The starting design is a 114-residue nanobody that lays its CDR2 and nearby framework across a helix and adjoining strands of its target, a rhodanese-like domain-containing protein from Lacticaseibacillus. All structures and binding effects described here are computed, not measured.

Target sequence: MTRRYKQYGGEIDGAQFEETMRKAQVIDLRESRDFHKSHVMGARNVPYSQFKEKIVGLRKDLPIYMYDMTGAVSLRAARRFQKAGFTQIYWLKNGFDQWSGKTKSDRH

Starting binder, numbered sequentially rather than by an antibody scheme: QVQLQESGGGLVQAGGSLRLSCAASGSVTSNDVMGWYRQAPGKQREFVAISYKTLTLYAGSVKGRFTISRDNAKNTVYLQMNSLEPEDTAVYYCNVETKRGEYWGQGTQVTVSA

The predicted pose of the binder on its target:
């Protein structure tokens, strides 16, 4: 397990994520129920359980900013994005659980 | 208020290199996002690269050829452009995003001849 940050990006903190995220495709890896309850403003839901299907519409020439609940799945997802041809892949340190930026609910 | 001055543009043959500089004056700190955009004739202005603290991001068309760097002591951002192609011909603009707003330089012309 060497040089993974240099090969395809790496883990970034909340400030880095929030201040630069509009230049990226923001991806919520959680299941749809968690996404609809509350998610990062501007995120698209790509549940890790449906990863292969749901990444088809993403642009490989734009950076990926992804998160899960705690960060536990993100490294595995990063390796799958890299295999699929994405070259700038970043994930939120400590996941959505520690996110302090703007959020959206699909309300009700 | 922020003022931005680009330099380093010019004519270069395909395969060549150029280094752009952008000096910022006024209220710019290490917590502001600095970057480069470009606009070719008849096209929309497009993102090239940004720098925020230790994070750098690139447009896919320049990744691996261009390198953004930043000297926070001088409030200056650089763009090292290698392996230039005619498609890189554009006016290159420096950009700073702060809590108070977004600021642009006047641009510097880069022309890459075949």

In CDR2, I50 rests on target T20, Y52 covers target Q16, E19 and T20, and T54 hydrogen-bonds to target Q16. Binder L55 spans target I12, Q16, T20 and Y90, while L57 lies against target P63, Y65 and Y90. Binder T56 and Y58 make backbone hydrogen bonds to target Y90 and Q88, respectively.

From the framework, Y37 and F47 meet target K23, G60 meets target D61, and K63 meets target Q88. In CDR3, E97 forms a salt bridge with target R22.

Round 1 substitutes T to N at position 56. The variant's engagement with the target likely intensifies, and it becomes the running best. The threonine's backbone hydrogen bond to target Y90 gives way to light contact with target Q88 and Y90 as the pose shifts. These contacts do not explain the gain.

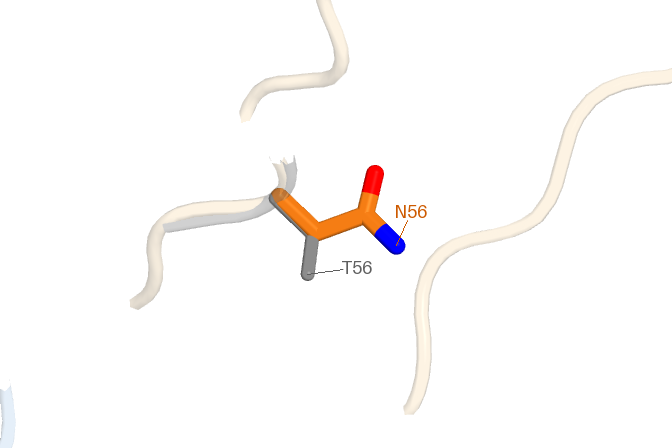
T to N at position 56, with the old side chain gray and the new one orange; target residues, blue in close-ups, are too distant to appear here. These views use one predicted model apiece and draw its polar contacts as dashes; the discussion ignores those that don't recur across predictions.

Round 2 combines L to I at position 55, N to S at 56 and L to N at 57. Predicted affinity stands far below that of the running best, and no reliable pose emerges. Both leucines covered a largely nonpolar patch around target Y90, so reshaping one and making the other polar may spoil the fit.

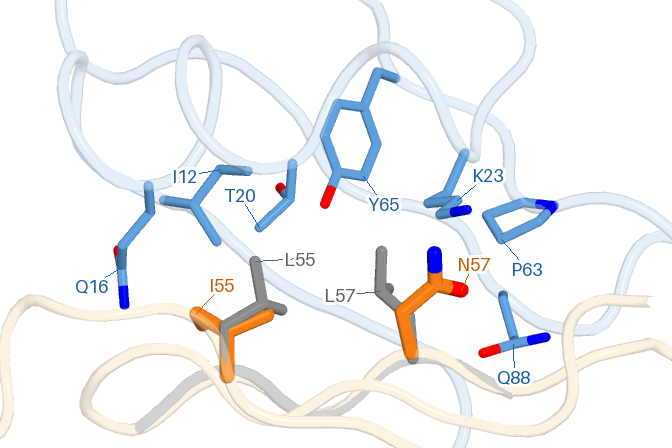
L to N at 57 and L to I at 55, overlaid on the earlier pose near target I12, T20, P63 and Y65.

Round 3 makes Y to P at position 52, L to F at 55 and L to V at 57. In silico, these substitutions should lower affinity sharply. The binder has no settled placement. Proline removes the aromatic ring from the target helix and valine has less reach toward target P63 and Y65, but the effects cannot be separated.

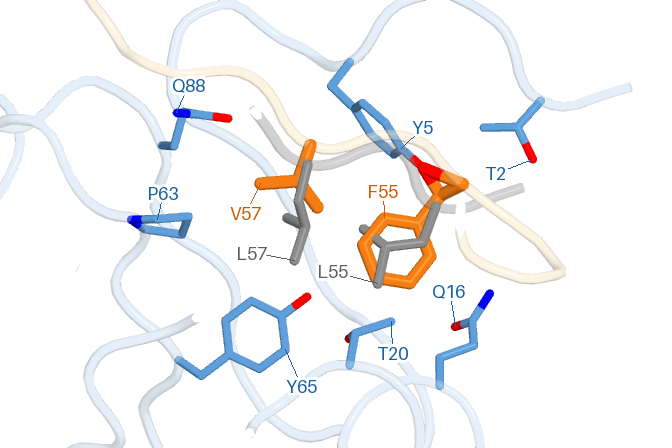
L to F at 55 and L to V at 57, near target Q16, T20, P63 and Y65.

Round 4 brings I to V at position 50, T to I at 54 and L to Y at 57. If these are introduced, binding is expected to weaken greatly. With the pose uncertain, we can only infer causes: less contact with target T20, no hydroxyl for target Q16, or crowding at target P63 and Y65.

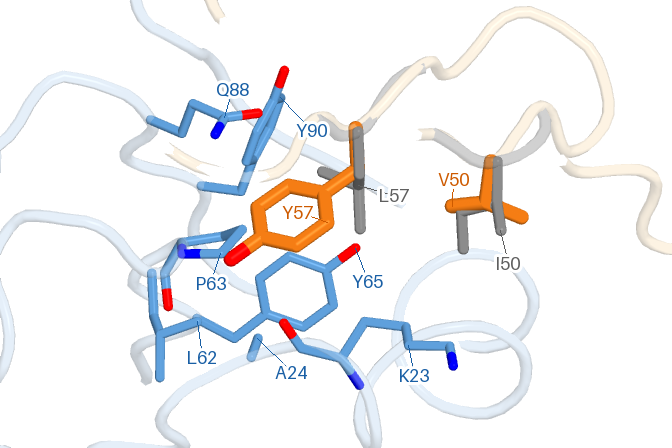
L to Y at 57 and I to V at 50, overlaid on the earlier pose near target K23, P63, Y65 and Y90.

Round 5 makes D to S at position 32, N to T at 56 and R to S at 100. Under these substitutions, predicted affinity goes down. Binder positions 32 and 100 have no lasting target contact before or after, while T56 regains its backbone bond to target Y90 in a shifted pose. The loss agrees with round 1, though the other substitutions may contribute.

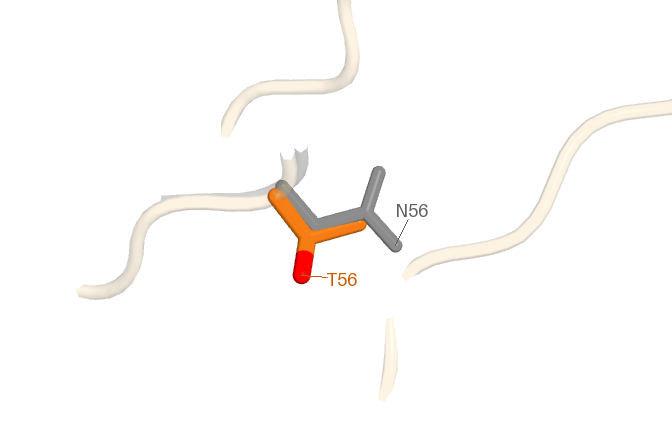
N to T at 56, with no target residue near enough to draw.

Round 6 tries E to I at position 97; binding drops steeply, per model. Glutamate paired with target R22, whereas the isoleucine variant cannot be placed with confidence. A branched, nonpolar side chain may be poorly suited to this charged edge of the site.

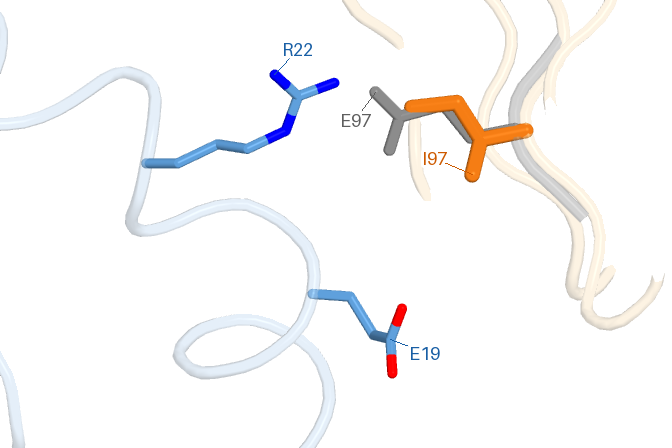
E to I at 97, overlaid on the earlier pose beside target E19 and R22.

Round 7 substitutes Y to G at position 52. This variant's engagement with the target likely fades badly, and its pose is unresolved. Glycine has no side chain to cover target Q16, E19 and T20, and its flexibility may also loosen CDR2.

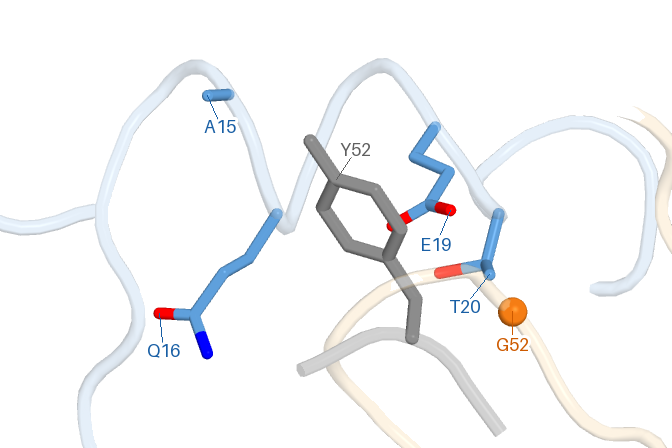
Y to G at 52, beside target A15, Q16, E19 and T20.

Round 8 pairs T to S at position 54 with E to S at 97. Computed affinity stands above that of the running best, so both serines are carried forward with N56. The pose shifts, S54 only grazes target Q16 where threonine made a hydrogen bond, and the salt bridge to target R22 disappears. Lost contacts do not explain a gain, but they suggest that round 6 reflects isoleucine itself more than the missing charge.

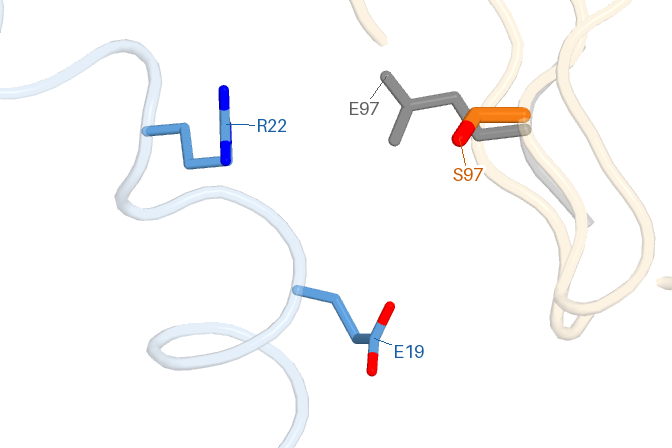
E to S at 97, beside target E19 and R22.

Round 9 makes Y to P at position 52 alone. In silico, this should lower affinity severely, and no dependable pose remains. Proline restricts the backbone and probably cannot replace a broad ring lying across target Q16, E19 and T20.

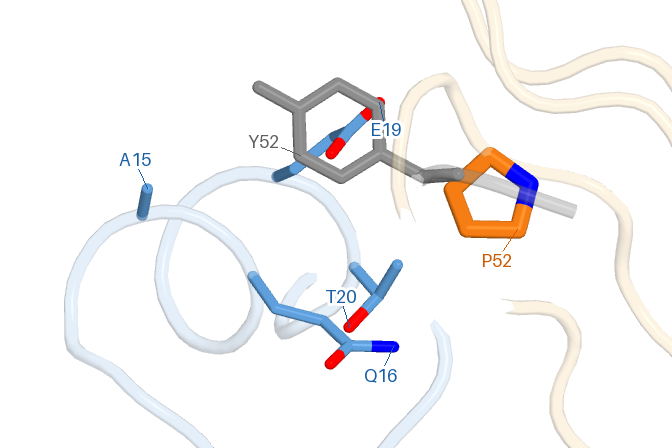
Y to P at 52, beside target A15, Q16, E19 and T20.

Round 10 takes D to S at position 32 by itself. If it is introduced, binding is predicted to stay about the same. Neither residue at this CDR1 position keeps contact with the target, and the running best is unchanged.

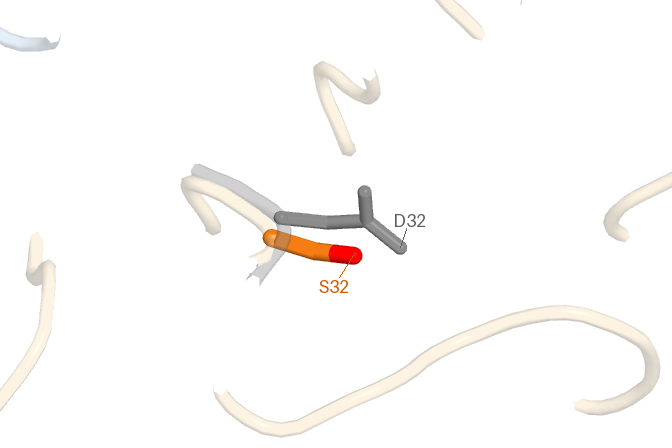
D to S at 32, with no target residue near enough to draw.

Round 11 pairs L to Y at position 57 with Y to P at 58. Under this pair, modelled affinity goes down a long way, leaving no trustworthy pose. Tyrosine may be too large for the leucine's place on target P63, Y65 and Y90. Proline, which lacks an amide hydrogen, may disrupt the backbone bond to target Q88.

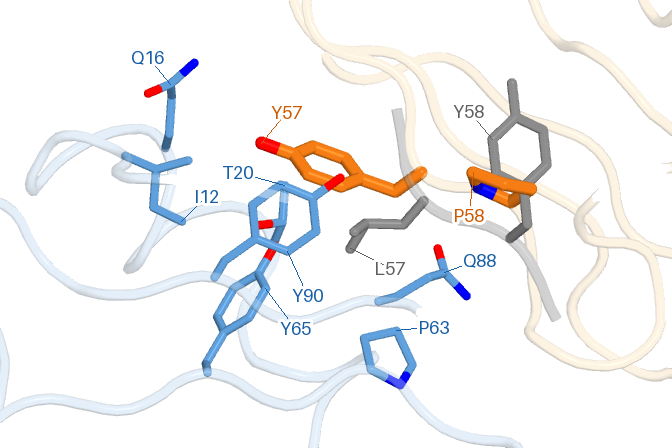
L to Y at 57 and Y to P at 58, overlaid on the earlier pose near target P63, Y65, Q88 and Y90.

Round 12 tries Y to I at position 52, L to F at 57 and Y to S at 58; binding drops heavily, per model. The original residues touched both the target's helix and its strands, and the variant finds no clear placement. Losing the ring at 52 or adding bulk at 57 could each contribute.

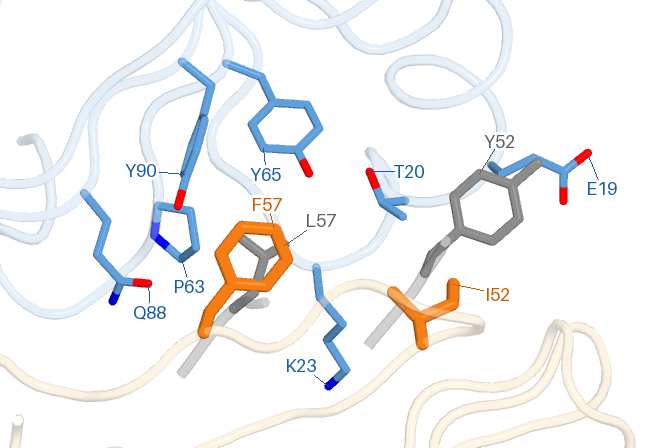
L to F at 57 and Y to I at 52, near target E19, T20, P63, Y65 and Y90.

Round 13 combines D to S at position 32, Y to F at 52 and G to S at 101. The variant's engagement likely intensifies, and all three enter the running best. Binder F52 keeps the tyrosine's contacts and adds target A15, so the hydroxyl appears dispensable. Positions 32 and 101 still make no steady contact, but binder K99 gains salt bridges to target E18 and E19 and lies against the latter. No single substitution can be credited.

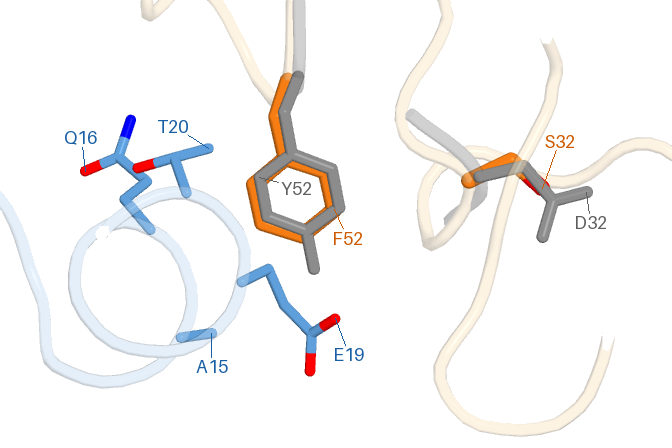
Y to F at 52 and D to S at 32, with target A15, Q16, E19 and T20.

Round 14 pairs F to A at position 52 with S to T at 54. Predicted affinity stands far below that of the running best, with no convincing pose. Serine only brushed target Q16, and threonine was accommodated there earlier. The likelier cause is that alanine leaves target A15, Q16, E19 and T20 largely uncovered.

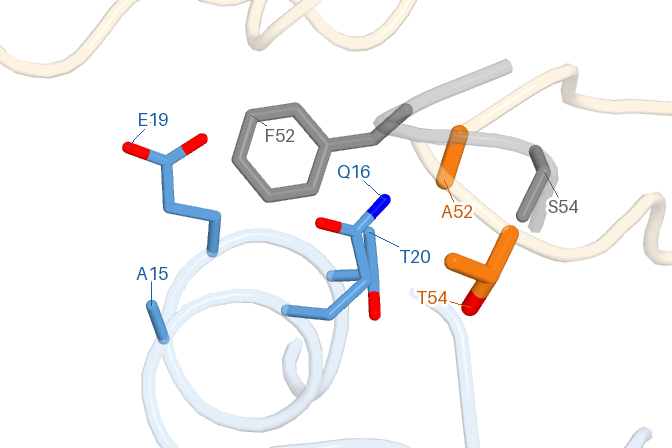
F to A at 52 and S to T at 54, beside target A15, Q16, E19 and T20.

Round 15 substitutes K to R at position 53. In silico, this should not appreciably alter affinity, and lysine stays. Both residues are positive and make the same backbone hydrogen bond to target Q16, which plausibly makes them interchangeable.

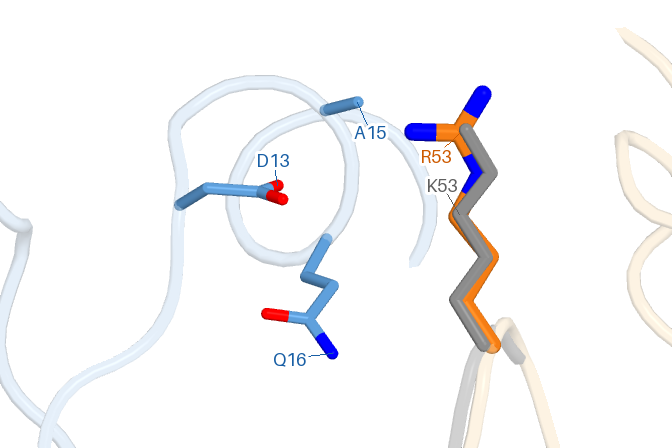
K to R at 53, beside target D13, A15 and Q16.

Round 16 brings L to F at position 55 and Y to H at 58. If both are introduced, binding is expected to weaken greatly. Binder F55 keeps the leucine's contacts and adds target Y65, and H58 retains the backbone bond to target Q88. Elsewhere, however, F52 loses target T20 and K99 loses its salt bridge to target E18. The larger ring may push the binder off the helix, though histidine could share the blame.

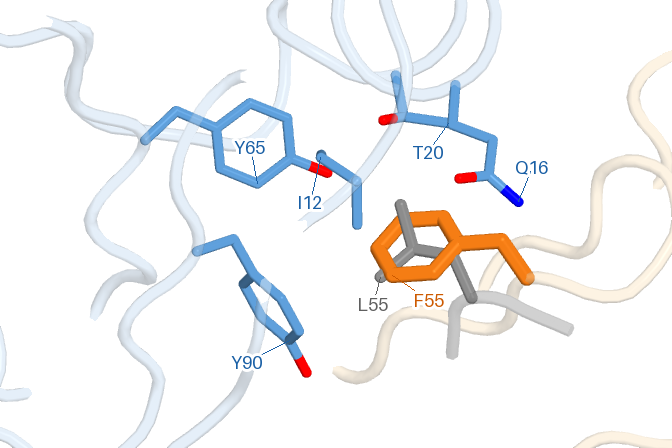
L to F at 55, among target I12, Q16, T20, Y65 and Y90.

Round 17 makes F to D at position 52. Under this substitution, computed affinity goes down sharply, and the pose is undetermined. Aspartate replaces the ring on the target helix with a short, negative side chain that target E19 may repel.

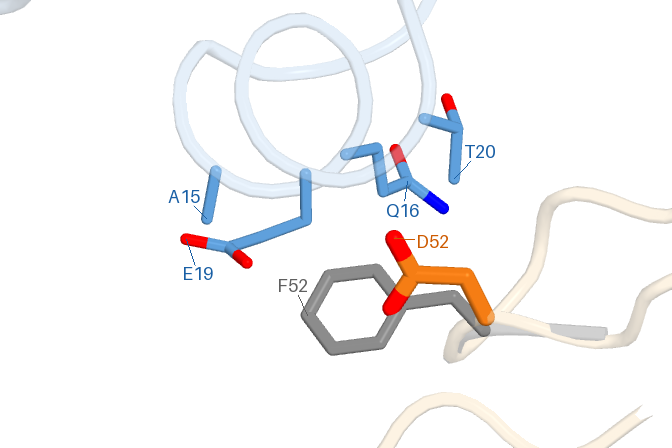
F to D at 52, overlaid on the earlier pose beside target A15, Q16, E19 and T20.

The overall best is the design from round 13: QVQLQESGGGLVQAGGSLRLSCAASGSVTSNSVMGWYRQAPGKQREFVAISFKSLNLYAGSVKGRFTISRDNAKNTVYLQMNSLEPEDTAVYYCNVSTKRSEYWGQGTQVTVSA

It carries S32, F52, S54, N56, S97 and S101 and is predicted to bind far better than the starting design, with moderate confidence in the modelled interface. In this complex, binder N56 makes the backbone hydrogen bond to target Y90 first seen with threonine.

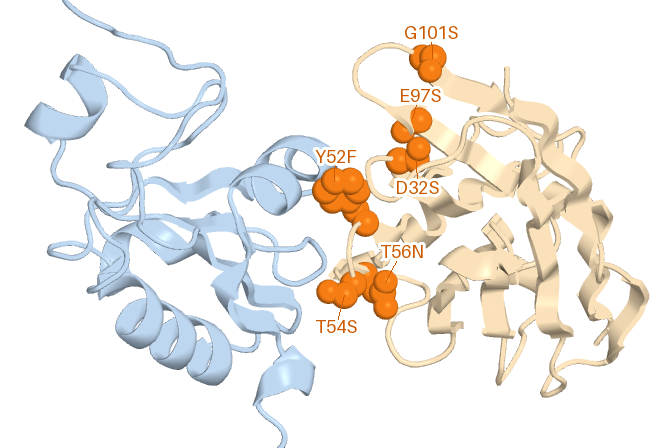
The final complex, with the target pale blue, the binder pale orange and side chains that differ from the start as orange spheres.

For this target, the predictions favor an interface built on CDR2. Binder position 52 needs an aromatic ring, phenylalanine in the best design, against the target helix, with I50 beside it on target T20. Leucines at 55 and 57 suit the patch formed by target I12, P63, Y65 and Y90, while positions 53, 56 and 58 supply backbone hydrogen bonds. Asparagine is favored over threonine at 56, and serines at 54 and 97 are favored as a pair. Around this core, binder Y37 and F47 hold target K23, and the positive K99 meets target E18 and E19, although these binder residues were never varied.

The predictions disfavor glycine, proline or aspartate at 52 and isoleucine at 97. Every variant that replaces binder L55, L57 or Y58 also fares much worse, always alongside other substitutions, so keeping all three is the cautious choice.